Light and heavy chains on a winged helix-turn-helix protein: which side chains suit which part of the surface?

Let's begin with the two molecules. The target is the Ner winged helix-turn-helix DNA-binding domain-containing protein from unclassified Zetaproteobacteria, and the binder is an antibody Fv, one heavy and one light variable domain. Residues are numbered sequentially along each chain as shown, not by an antibody scheme.

Target sequence: MKPVQIKAALILTGRSQIDIANDLGVHVSRVNEVINNRSANKRIRIAIAKIVEKDVKAIWPDEAYRRPNGRIIEPARAAA

Starting binder, heavy then light: VH: EVQLQESGPSLVKPSQTLSLTCSVTGDSITSRQWSWIRKFPGNKLEYMGYINQSGDTYYHPSLKSRISITRDTSKNQHYLQLSSVTTEDTATYYCANKKGEYWGEGTLVTVSA VL: DIVLTQSPATLSVTPGDSVSLSCRASQSVDFLLHWYQQKSHESPRLLIKYARTLESGIPSRFSGSGSGTDFTLSINSVETEDFGMYFCQQVLDDSYTFGGGTKLEIK

Backbone model:
């Protein structure tokens, strides 16, 4: 899913990124990074997936392509 | 409003396959994830498994060799099959959405010779 | 499997009492825990989702607390319709394990 689709799905549930961050004991910036495909944090991905009622693979179907610094770039979508 | 109803035989013989239907109204079965849960005598609940929006299935490890969950999107139904049943499979069987918001009324299935 | 241990197994109370039901997980489930009520001859009813969020239509006398391994369902001023079974469920992994339940009964 694209970041805007994930944000829209969360709005429909009534749970904010701050709510998720507080529930996990993490900074809201970490939740935002996962939503914007800048992090593949498993705890945050699982939490988002459960809240929006989708499997992790349905939201993030491919393993994120990682830079050496651990930052995620978009999955390979060129030429598709 | 989303409504669920279980149907199928109330009596099954040992070694046979238990087959149940969950009929869903008020929503498309491809829009949600759907679970089967059973309640044993003595008020113990067991989560059996679910089917996701794409038709992929996930089963409790203790049942994985005997369970099948399938669907028919044209009938808006999903199905439970449990093979090689024993008297220990006697329970009330429920279908629900995976989030737990909507449940069927349940159907008692007795496994007896 | 993640094991959920509910205590007490039975809780006998008079209407108007306030009570707390415990659910303890064998490993952290973060906030991914639901609470259900099941009255005699009824289907389970979702009360609390994600440890603390009250499901729509559930009376405000019900509340949930806890995270990680230690969770509590509280009922402030038990009413006669509240008697029945209460179950917790972890929704972290694909086993979706239920607790053994607590029976809330009239004293």
């Amino acid at each position: 899913m694209k970041p805007v689709q994930i944000k829209a799905a969360l709005i429909l549930t009534g749970r904010s990124q701050i709510d998720i961050a507080n529930d996990l004991g993490v900074h809201v910036s970490r939740v935002n990074e996962v939503i914007n495909n800048r992090s593949a944090n498993k705890r945050i991905r699982i939490a988002i997936a459960k809240i929006v009622e989708k499997d992790v693979k349905a939201i993030w179907p491919d393993e994120a392509y990682r830079r050496p610094n651990g930052r995620i770039i978009e999955p390979a979508r060129a030429a598709a | 409003e989303v409504q669920l109803q279980e149907s199928g035989p109330s009596l099954v013989k040992p070694s046979q396959t238990l087959s149940l239907t969950c009929s869903v109204t008020g929503d498309s079965i491809t829009s949600r994830q759907w679970s089967w849960i059973r309640k044993f005598p003595g008020n113990k609940l067991e989560y059996m498994g679910y089917i996701n929006q794409s038709g992929d299935t996930y089963y409790h490890p203790s049942l994985k060799s005997r369970i099948s969950i399938t669907r028919d999107t044209s009938k808006n139904q999903h199905y439970l099959q449990l093979s090689s049943v024993t008297t220990e499979d006697t329970a009330t069987y429920y279908c629900a959405n995976k989030k737990g918001e909507y449940w069927g009324e349940g159907t008692l299935v007795t496994v007896s010779a | 499997d993640i094991v959920l241990t509910q205590s007490p197994a039975t809780l006998s109370v008079t209407p108007g009492d306030s009570v707390s039901l415990s659910c303890r997980a064998s490993q952290s489930v973060d906030f991914l825990l639901h609470w259900y009520q099941q009255k005699s001859h009824e289907s389970p009813r979702l009360l609390i989702k994600y440890a603390r969020t009250l499901e729509s239509g559930i009376p405000s006398r019900f509340s949930g607390s806890g995270s990680g391994t230690d969770f509590t369902l509280s009922i402030n001023s038990v009413e006669t319709e509240d008697f029945g079974m209460y179950f917790c469920q972890q929704v972290l992994d694909d086993s979706y394990t239920f607790g053994g339940g607590t029976k809330l009964e009239i004293k």

Now look at the site. It is mostly helical, with loop residues at its edges, and it mixes charge with grease. In the starting model, the heavy chain sits over the target's acidic Glu53 and Asp55. The light chain covers Asp23, Leu24, Arg43, Ala47, Lys50 and Ile51, and reaches Arg15. Target Lys50 lies between the two chains and meets side chains from both.

The structures here are computer models, and whether each candidate binds better or worse is likewise estimated from the modelled interface; nobody has measured any of it. Each candidate is compared with the template, the best design so far. A candidate that improves on the template replaces it, and its mutations are carried forward.

True or false: with light Tyr96 to Leu, the binder no longer binds the target as well as the template does.

Prediction: True; it binds less well. Tyr96, in the third light-chain loop, hydrogen-bonds to target Lys50. Leu96 has no hydroxyl and makes no steady contact with the target. Light Leu92 gains a backbone hydrogen bond to Lys50, but heavy Gln33 and Tyr50 lose theirs to Asp55. The lost polar contacts probably outweigh the new one. The template is unchanged.

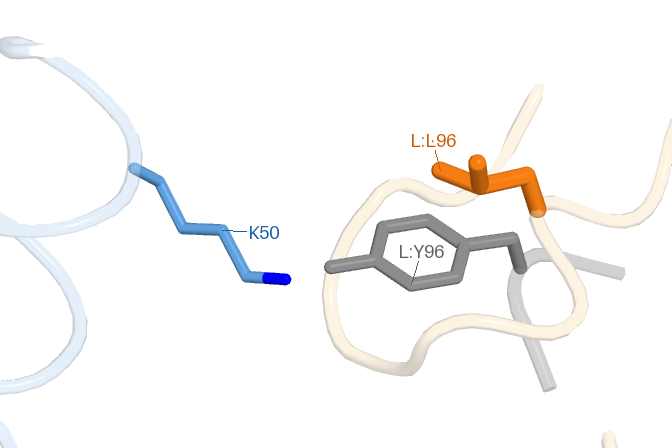
Light Tyr96 to Leu beside target Lys50, with the old side chain in gray, the new one in orange and the target in blue. Dashes in these pictures mark polar contacts in a single prediction; only those that persist from model to model count as bonds in the text.

Tell me whether three mutations together, heavy Arg32 to Thr, light Asp30 to Gly and light Tyr50 to Trp, leave the binder binding better or worse than the template.

Prediction: Worse. Thr32 does pick up a hydrogen bond to target Glu53, which Arg32 only grazes. Gly30, however, has no side chain, so Asp30's salt bridge with target Arg43 and its packing on Leu24 both go. Trp50 still packs on Arg15, Lys50 and Ile51 but loses the tyrosine's hydrogen bond to the backbone of Lys50. The missing salt bridge is a plausible cause, though the three changes can't be separated. The template stays.

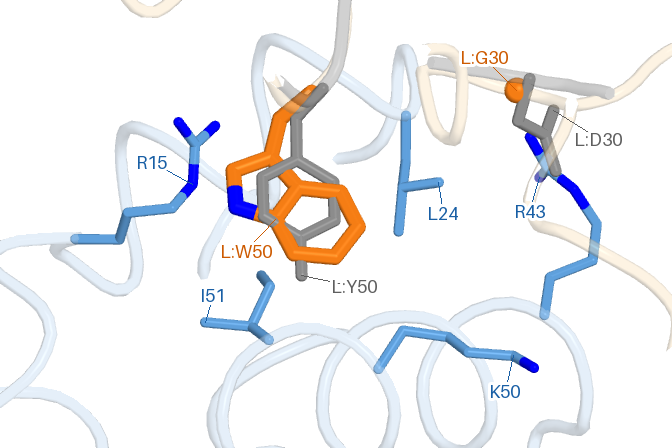
Light Tyr50 to Trp and light Asp30 to Gly, near target Arg15, Leu24, Arg43, Lys50 and Ile51.

I hope you don't mind my asking, but do light Asp30 to Glu and light Phe31 to Asp, made together, reduce how well the binder holds onto the target?

Prediction: Yes, the hold is greatly reduced. In the template, Phe31 packs on target Asp23, Leu24, Ala47 and Ile51, while Asp30 pairs with Arg43. With both mutations, the model can't place the binder dependably, so there are no new contacts to read. Asp31 puts a negative charge where a greasy ring sat, close to the target's own Asp23, and that is the likelier culprit. Glu30 keeps its charge but is longer, and its share is unknown. Neither mutation is kept.

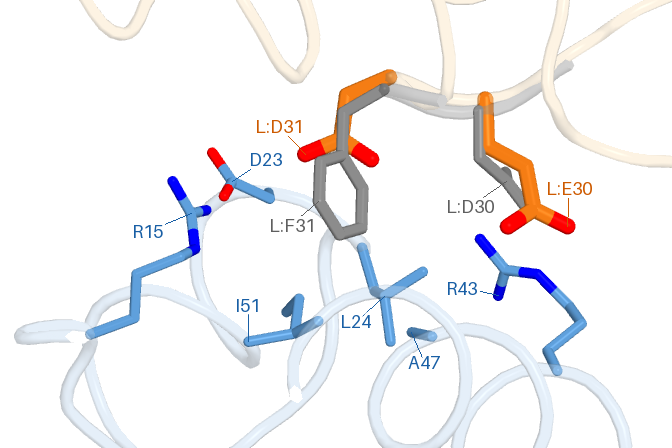
Light Phe31 to Asp and light Asp30 to Glu, laid onto the earlier design's pose, with target Arg15, Asp23, Leu24, Arg43, Ala47 and Ile51.

Give a verdict on light Phe31 to Met: tighter, looser, or same binding?

Prediction: Looser, by a wide margin. Methionine is greasy too, so why should this fail? The model again finds no trustworthy placement for the binder. Met31 is flexible and has no ring, so the inference is that hydrophobic character alone isn't enough among Asp23, Leu24, Ala47 and Ile51. Phe31 remains.

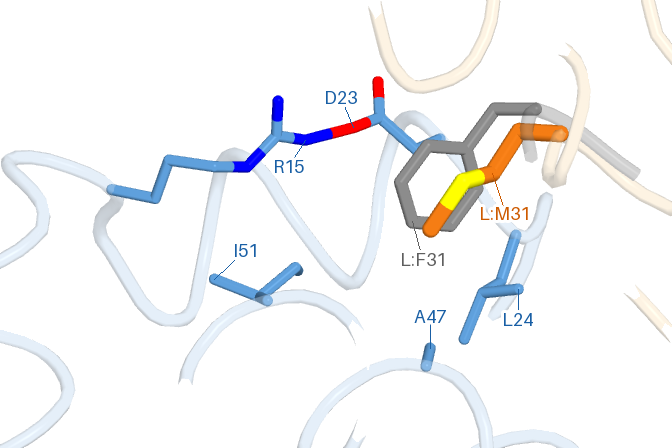
Light Phe31 to Met, near target Arg15, Asp23, Leu24, Ala47 and Ile51.

Which better describes a candidate with heavy Asn97 to Gln, light Thr53 to Ile and light Tyr96 to Trp: a stronger binder than the template, or a weaker one?

Prediction: A much weaker one. In the template, Asn97 only brushes target Glu53, Thr53 hydrogen-bonds to Arg15, and Tyr96 hydrogen-bonds to Lys50. The variant's pose is too uncertain to show what replaces them. Ile53 has no polar group to offer Arg15, which may contribute, but no single mutation can be blamed. The template is untouched.

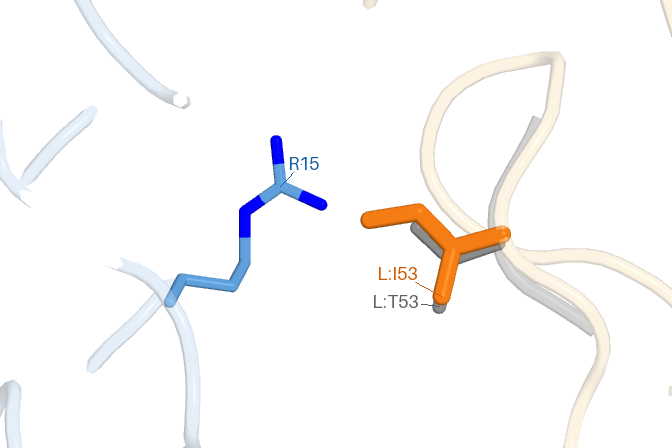
Light Thr53 to Ile, laid onto the earlier design's pose, with target Arg15.

What's the likely effect of light Tyr96 to Phe, a mutation that removes only a hydroxyl?

Prediction: Likely a large loss in binding. The ring stays, but the group that can hydrogen-bond to target Lys50 is gone, and the model no longer commits to a placement. Losing that polar partner is the natural inference. It doesn't explain why this candidate falls further than Leu96, which lacks the hydroxyl as well. Tyr96 stays.

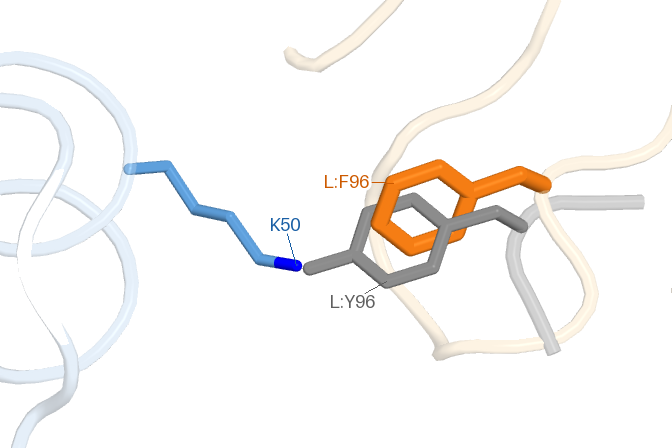
Light Tyr96 to Phe beside target Lys50.

True or false: with heavy Lys98 to Tyr, the binder no longer binds the target as well as the template does.

Prediction: True; it binds less well. That may surprise you. Lys98, in the third heavy-chain loop, sits close to target Lys50, positive beside positive. Tyr98 hydrogen-bonds to Lys50 and packs on Glu53, and light Leu92 now packs on Ile46. The only listed loss is heavy Gln33's hydrogen bond to Asp55. On balance, these contacts don't explain the result. Lys98 remains in the template.

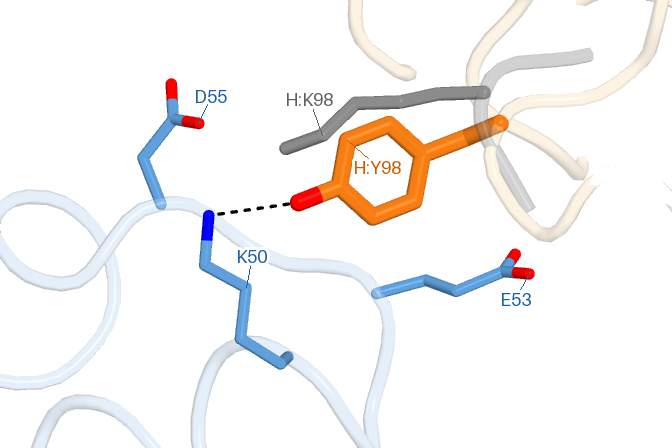
Heavy Lys98 to Tyr, near target Lys50, Glu53 and Asp55.

Tell me whether light Arg52 to Asn leaves the binder binding better or worse than the template.

Prediction: Worse. Arg52, in the second light-chain loop, forms a salt bridge with target Asp23. Asn52 is shorter and uncharged, and it only skims that aspartate. Here the loss of opposite charges is a reasonable explanation. Arg52 stays.

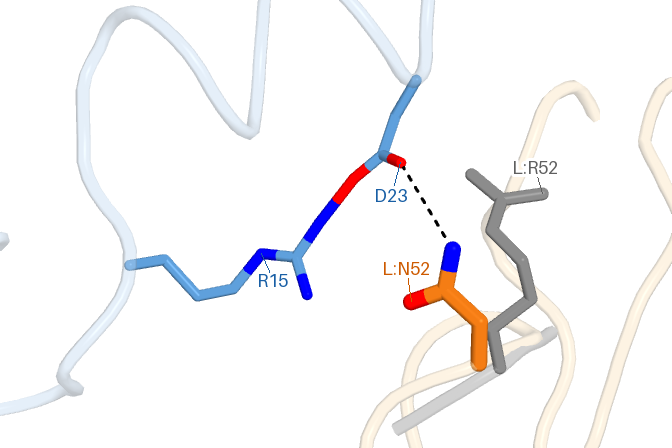
Light Arg52 to Asn, near target Arg15 and Asp23.

I hope you don't mind my asking, but does light Val91 to Ile reduce how well the binder holds onto the target?

Prediction: No, the hold becomes firmer. Residue 91 hydrogen-bonds to target Lys50 through its own backbone, so changing the side chain leaves that bond in place. Light Tyr50 stops packing on Lys50, yet the candidate still comes out ahead. Isoleucine's slightly larger greasy side chain may fill the space better, though the contacts don't show it directly. Ile91 enters the template.

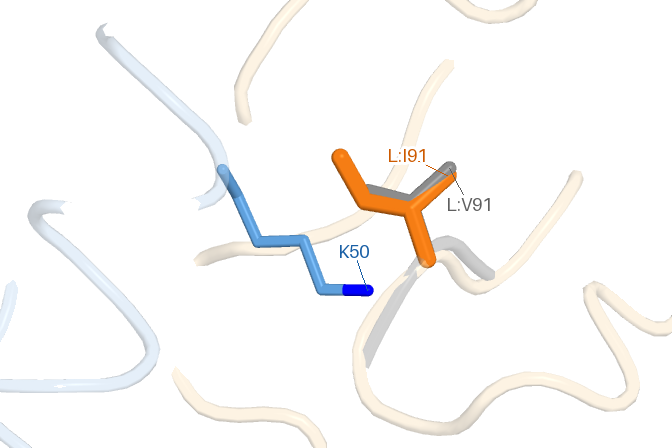
Light Val91 to Ile beside target Lys50.

Give a verdict on heavy Lys99 to Ala: tighter, looser, or same binding?

Prediction: Tighter. Lys99 hydrogen-bonds to the backbone of target Ile51 and packs on Glu53. Ala99 gives up the bond and keeps the packing. Nearby, heavy Tyr50 begins to pack on Asp55, while Gln33 no longer packs on Glu53. One possible reason is that a long, flexible lysine pays a price for being held still, and alanine doesn't. Ala99 joins Ile91 in the template.

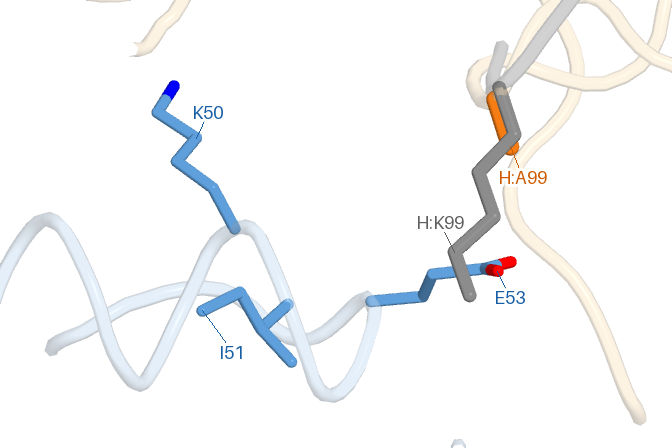
Heavy Lys99 to Ala, near target Lys50, Ile51 and Glu53.

Which better describes the heavy Asn52 to Ser variant: a stronger binder than the template, or a weaker one?

Prediction: Neither; it binds about equally well. Asn52, in the second heavy-chain loop, hydrogen-bonds to target Asp55, and so does Ser52. Both side chains are small and polar, which probably explains the near tie. Heavy Tyr50 loses its packing on Asp55, apparently at little cost. The template keeps Asn52.

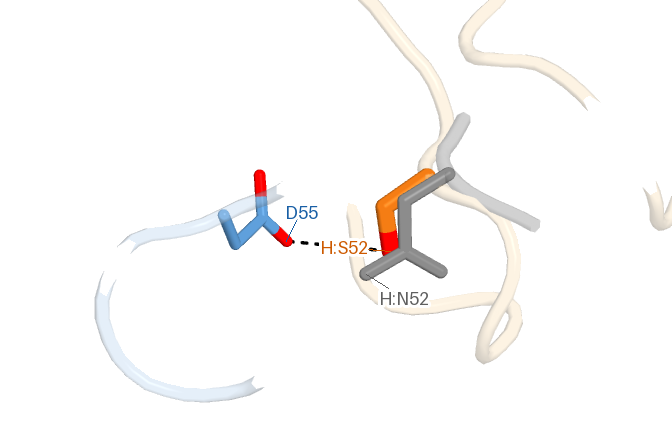
Heavy Asn52 to Ser beside target Asp55.

What's the likely effect of light Phe31 to Tyr combined with light Leu92 to Phe?

Prediction: Likely a large loss in binding. Tyr31 still packs on target Asp23 and Leu24 but no longer on Ala47 or Ile51. Phe92 grazes Lys50 and loses the light touch Leu92 had on Ile46. Across the interface, heavy Tyr50 lets go of Asp55, though Asn52 now packs there. A polar hydroxyl added to a ring in a greasy pocket may be at fault, but Phe92 could share the blame. Neither mutation is kept.

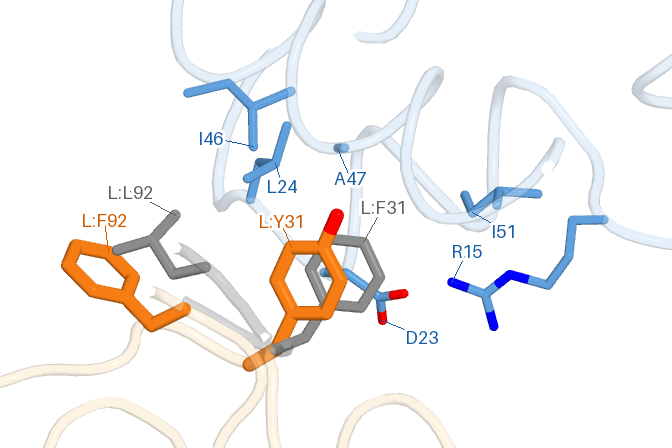
Light Phe31 to Tyr and light Leu92 to Phe, near target Arg15, Asp23, Leu24, Ile46, Ala47 and Ile51.

True or false: with heavy Asn52 to Ser, light Leu33 to Phe and light Ser95 to Ile together, the binder no longer binds the target as well as the template does.

Prediction: False; it binds better now. Ser52 keeps the hydrogen bond to target Asp55, and on its own it changes almost nothing. Neither residue 33 nor residue 95 steadily contacts the target, before or after, so any help from them is presumably indirect. Elsewhere, heavy Asp56 forms a salt bridge with Lys57, heavy Tyr58 hydrogen-bonds to Lys57, and light Leu32 packs on Ala47. Light Tyr96 loses its hydrogen bond to Lys50. All three mutations enter the template, with the credit unassigned.

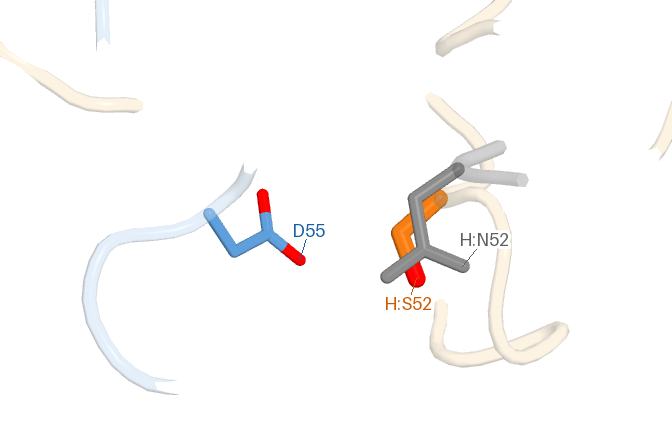
Heavy Asn52 to Ser beside target Asp55, in the candidate that also carries light Leu33 to Phe and light Ser95 to Ile.

Tell me whether light Glu55 to Ala, light Asp93 to Glu and light Tyr96 to Arg, made together, leave the binder binding better or worse than the template.

Prediction: Worse. Residue 55 has no steady contact with the target either way. Asp93's backbone hydrogen bond to target Lys50 weakens to a passing touch in Glu93, and Arg96 brings a positive charge near the positive Lys50. Light Asp94 gains a salt bridge with Lys50, but not enough to compensate. Like charges may be part of the problem, though the mutations aren't separated. The template stands.

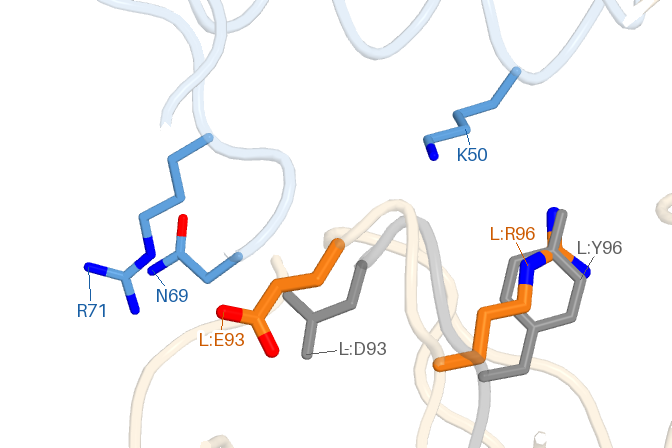
Light Asp93 to Glu and light Tyr96 to Arg, near target Lys50, Asn69 and Arg71.

I hope you don't mind my asking, but does light Phe31 to Leu reduce how well the binder holds onto the target?

Prediction: Yes, the hold is greatly reduced. Phe31 still packs on target Asp23, Leu24, Ala47 and Ile51 in this template, and with Leu31 the model again loses its grip on where the binder sits. Leucine is greasy but smaller and has no ring. As with methionine, the inference is that this pocket needs the aromatic ring. Phe31 remains.

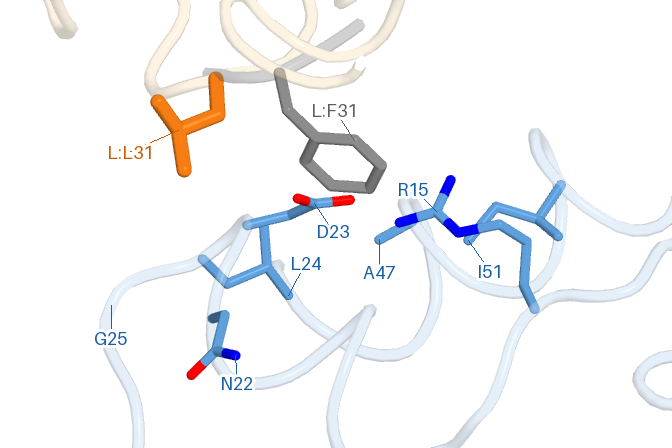
Light Phe31 to Leu, near target Arg15, Asn22, Asp23, Leu24, Gly25, Ala47 and Ile51.

Give a verdict on light Asp94 to Val: tighter, looser, or same binding?

Prediction: Looser, by a wide margin. Asp94 only lightly touches target Lys50, and Val94 lightly touches Lys50 and Glu53. What changes is the charge: a negative group near a positive lysine becomes a neutral one, which may matter even without a close contact. Heavy Ser52 also loses its hydrogen bond to Asp55. These changes only partly account for so large a drop. Asp94 stays.

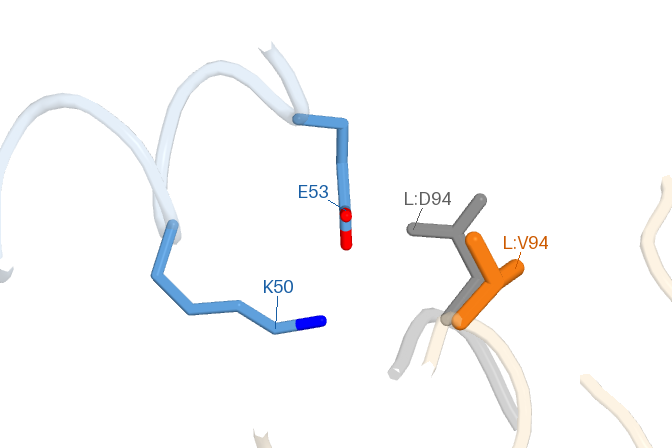
Light Asp94 to Val, with the old binder laid onto the new pose, near target Lys50 and Glu53.

Which better describes the light Ile91 to Thr variant: a stronger binder than the template, or a weaker one?

Prediction: Neither; the two are about equal. Thr91 keeps the backbone hydrogen bond to target Lys50, as you'd expect when only the side chain changes. Light Asp94 gains a salt bridge with Lys50, yet there is no clear benefit overall. Perhaps the loss of greasy surface offsets it. The template keeps Ile91.

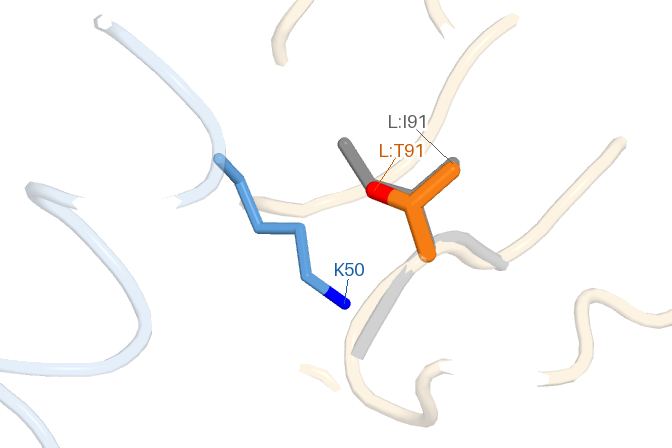
Light Ile91 to Thr beside target Lys50.

What's the likely effect of heavy Lys98 to Arg combined with light Tyr50 to Phe?

Prediction: Likely a gain in binding. Arg98 stays positive and still sits close to the positive target Lys50, so that awkward pairing isn't relieved. Phe50 gives up the tyrosine's hydrogen bond to the backbone of Lys50 but packs on Lys50 as well as Arg15 and Ile51. The wider packing may help, but the contacts can't divide the credit between the two mutations. Both enter the template.

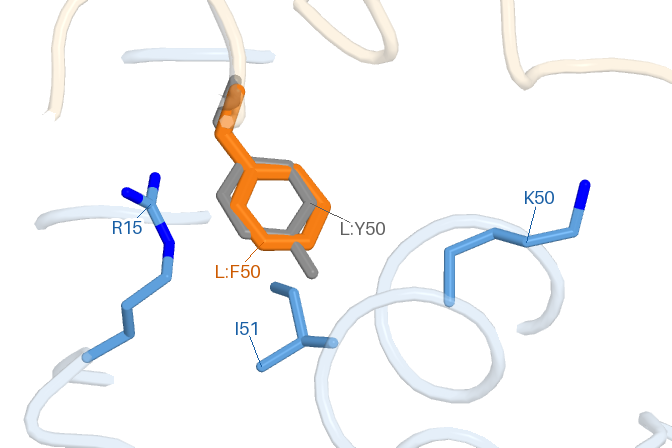
Light Tyr50 to Phe, near target Arg15, Lys50 and Ile51.

That candidate is the best design overall, and it is predicted to bind far better than the starting binder. It carries heavy Ser52, Arg98 and Ala99, and light Phe33, Phe50, Ile91 and Ile95.

Final binder, heavy then light: VH: EVQLQESGPSLVKPSQTLSLTCSVTGDSITSRQWSWIRKFPGNKLEYMGYISQSGDTYYHPSLKSRISITRDTSKNQHYLQLSSVTTEDTATYYCANRAGEYWGEGTLVTVSA VL: DIVLTQSPATLSVTPGDSVSLSCRASQSVDFLFHWYQQKSHESPRLLIKFARTLESGIPSRFSGSGSGTDFTLSINSVETEDFGMYFCQQILDDIYTFGGGTKLEIK

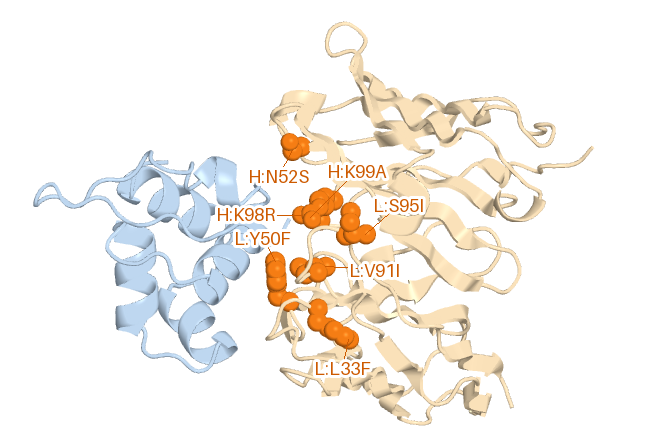
The whole final complex, with the target in pale blue, the binder in pale orange and the side chains that differ from the start as orange spheres.

So what does this target want from a binder? The predictions favor a phenylalanine at light 31, packed among target Asp23, Leu24, Ala47 and Ile51. Met and Leu each fail badly there alone, and Asp and Tyr fail in combinations. Beside it, they favor keeping Arg at light 52 to pair with Asp23. Asp at light 30, which pairs with Arg43, also looks worth keeping, though it was only ever changed alongside other residues.

Around target Lys50, avoid losing the negative charge at light 94. Keep Tyr at light 96: Leu and Phe both do worse, as do the combinations containing Trp or Arg, even though the tyrosine's hydrogen bond is absent from the final model. Light 91 bonds through its backbone and tolerates Ile or Thr, with Ile ahead of Val. At light 50, a flat aromatic ring packs well, and Phe is acceptable at least alongside heavy Arg98.

On the heavy chain, a small polar residue at 52 suits Asp55, and Ala at 99 is favored over Lys. At 98, a positive residue does better than Tyr, for reasons the contacts leave open. In the final model, heavy Arg32 pairs with Glu53 and Asp56 with Lys57, so opposite charges at this edge look worth preserving. And remember the candidates that gained contacts and still did worse: a new bond is only worth what it costs elsewhere.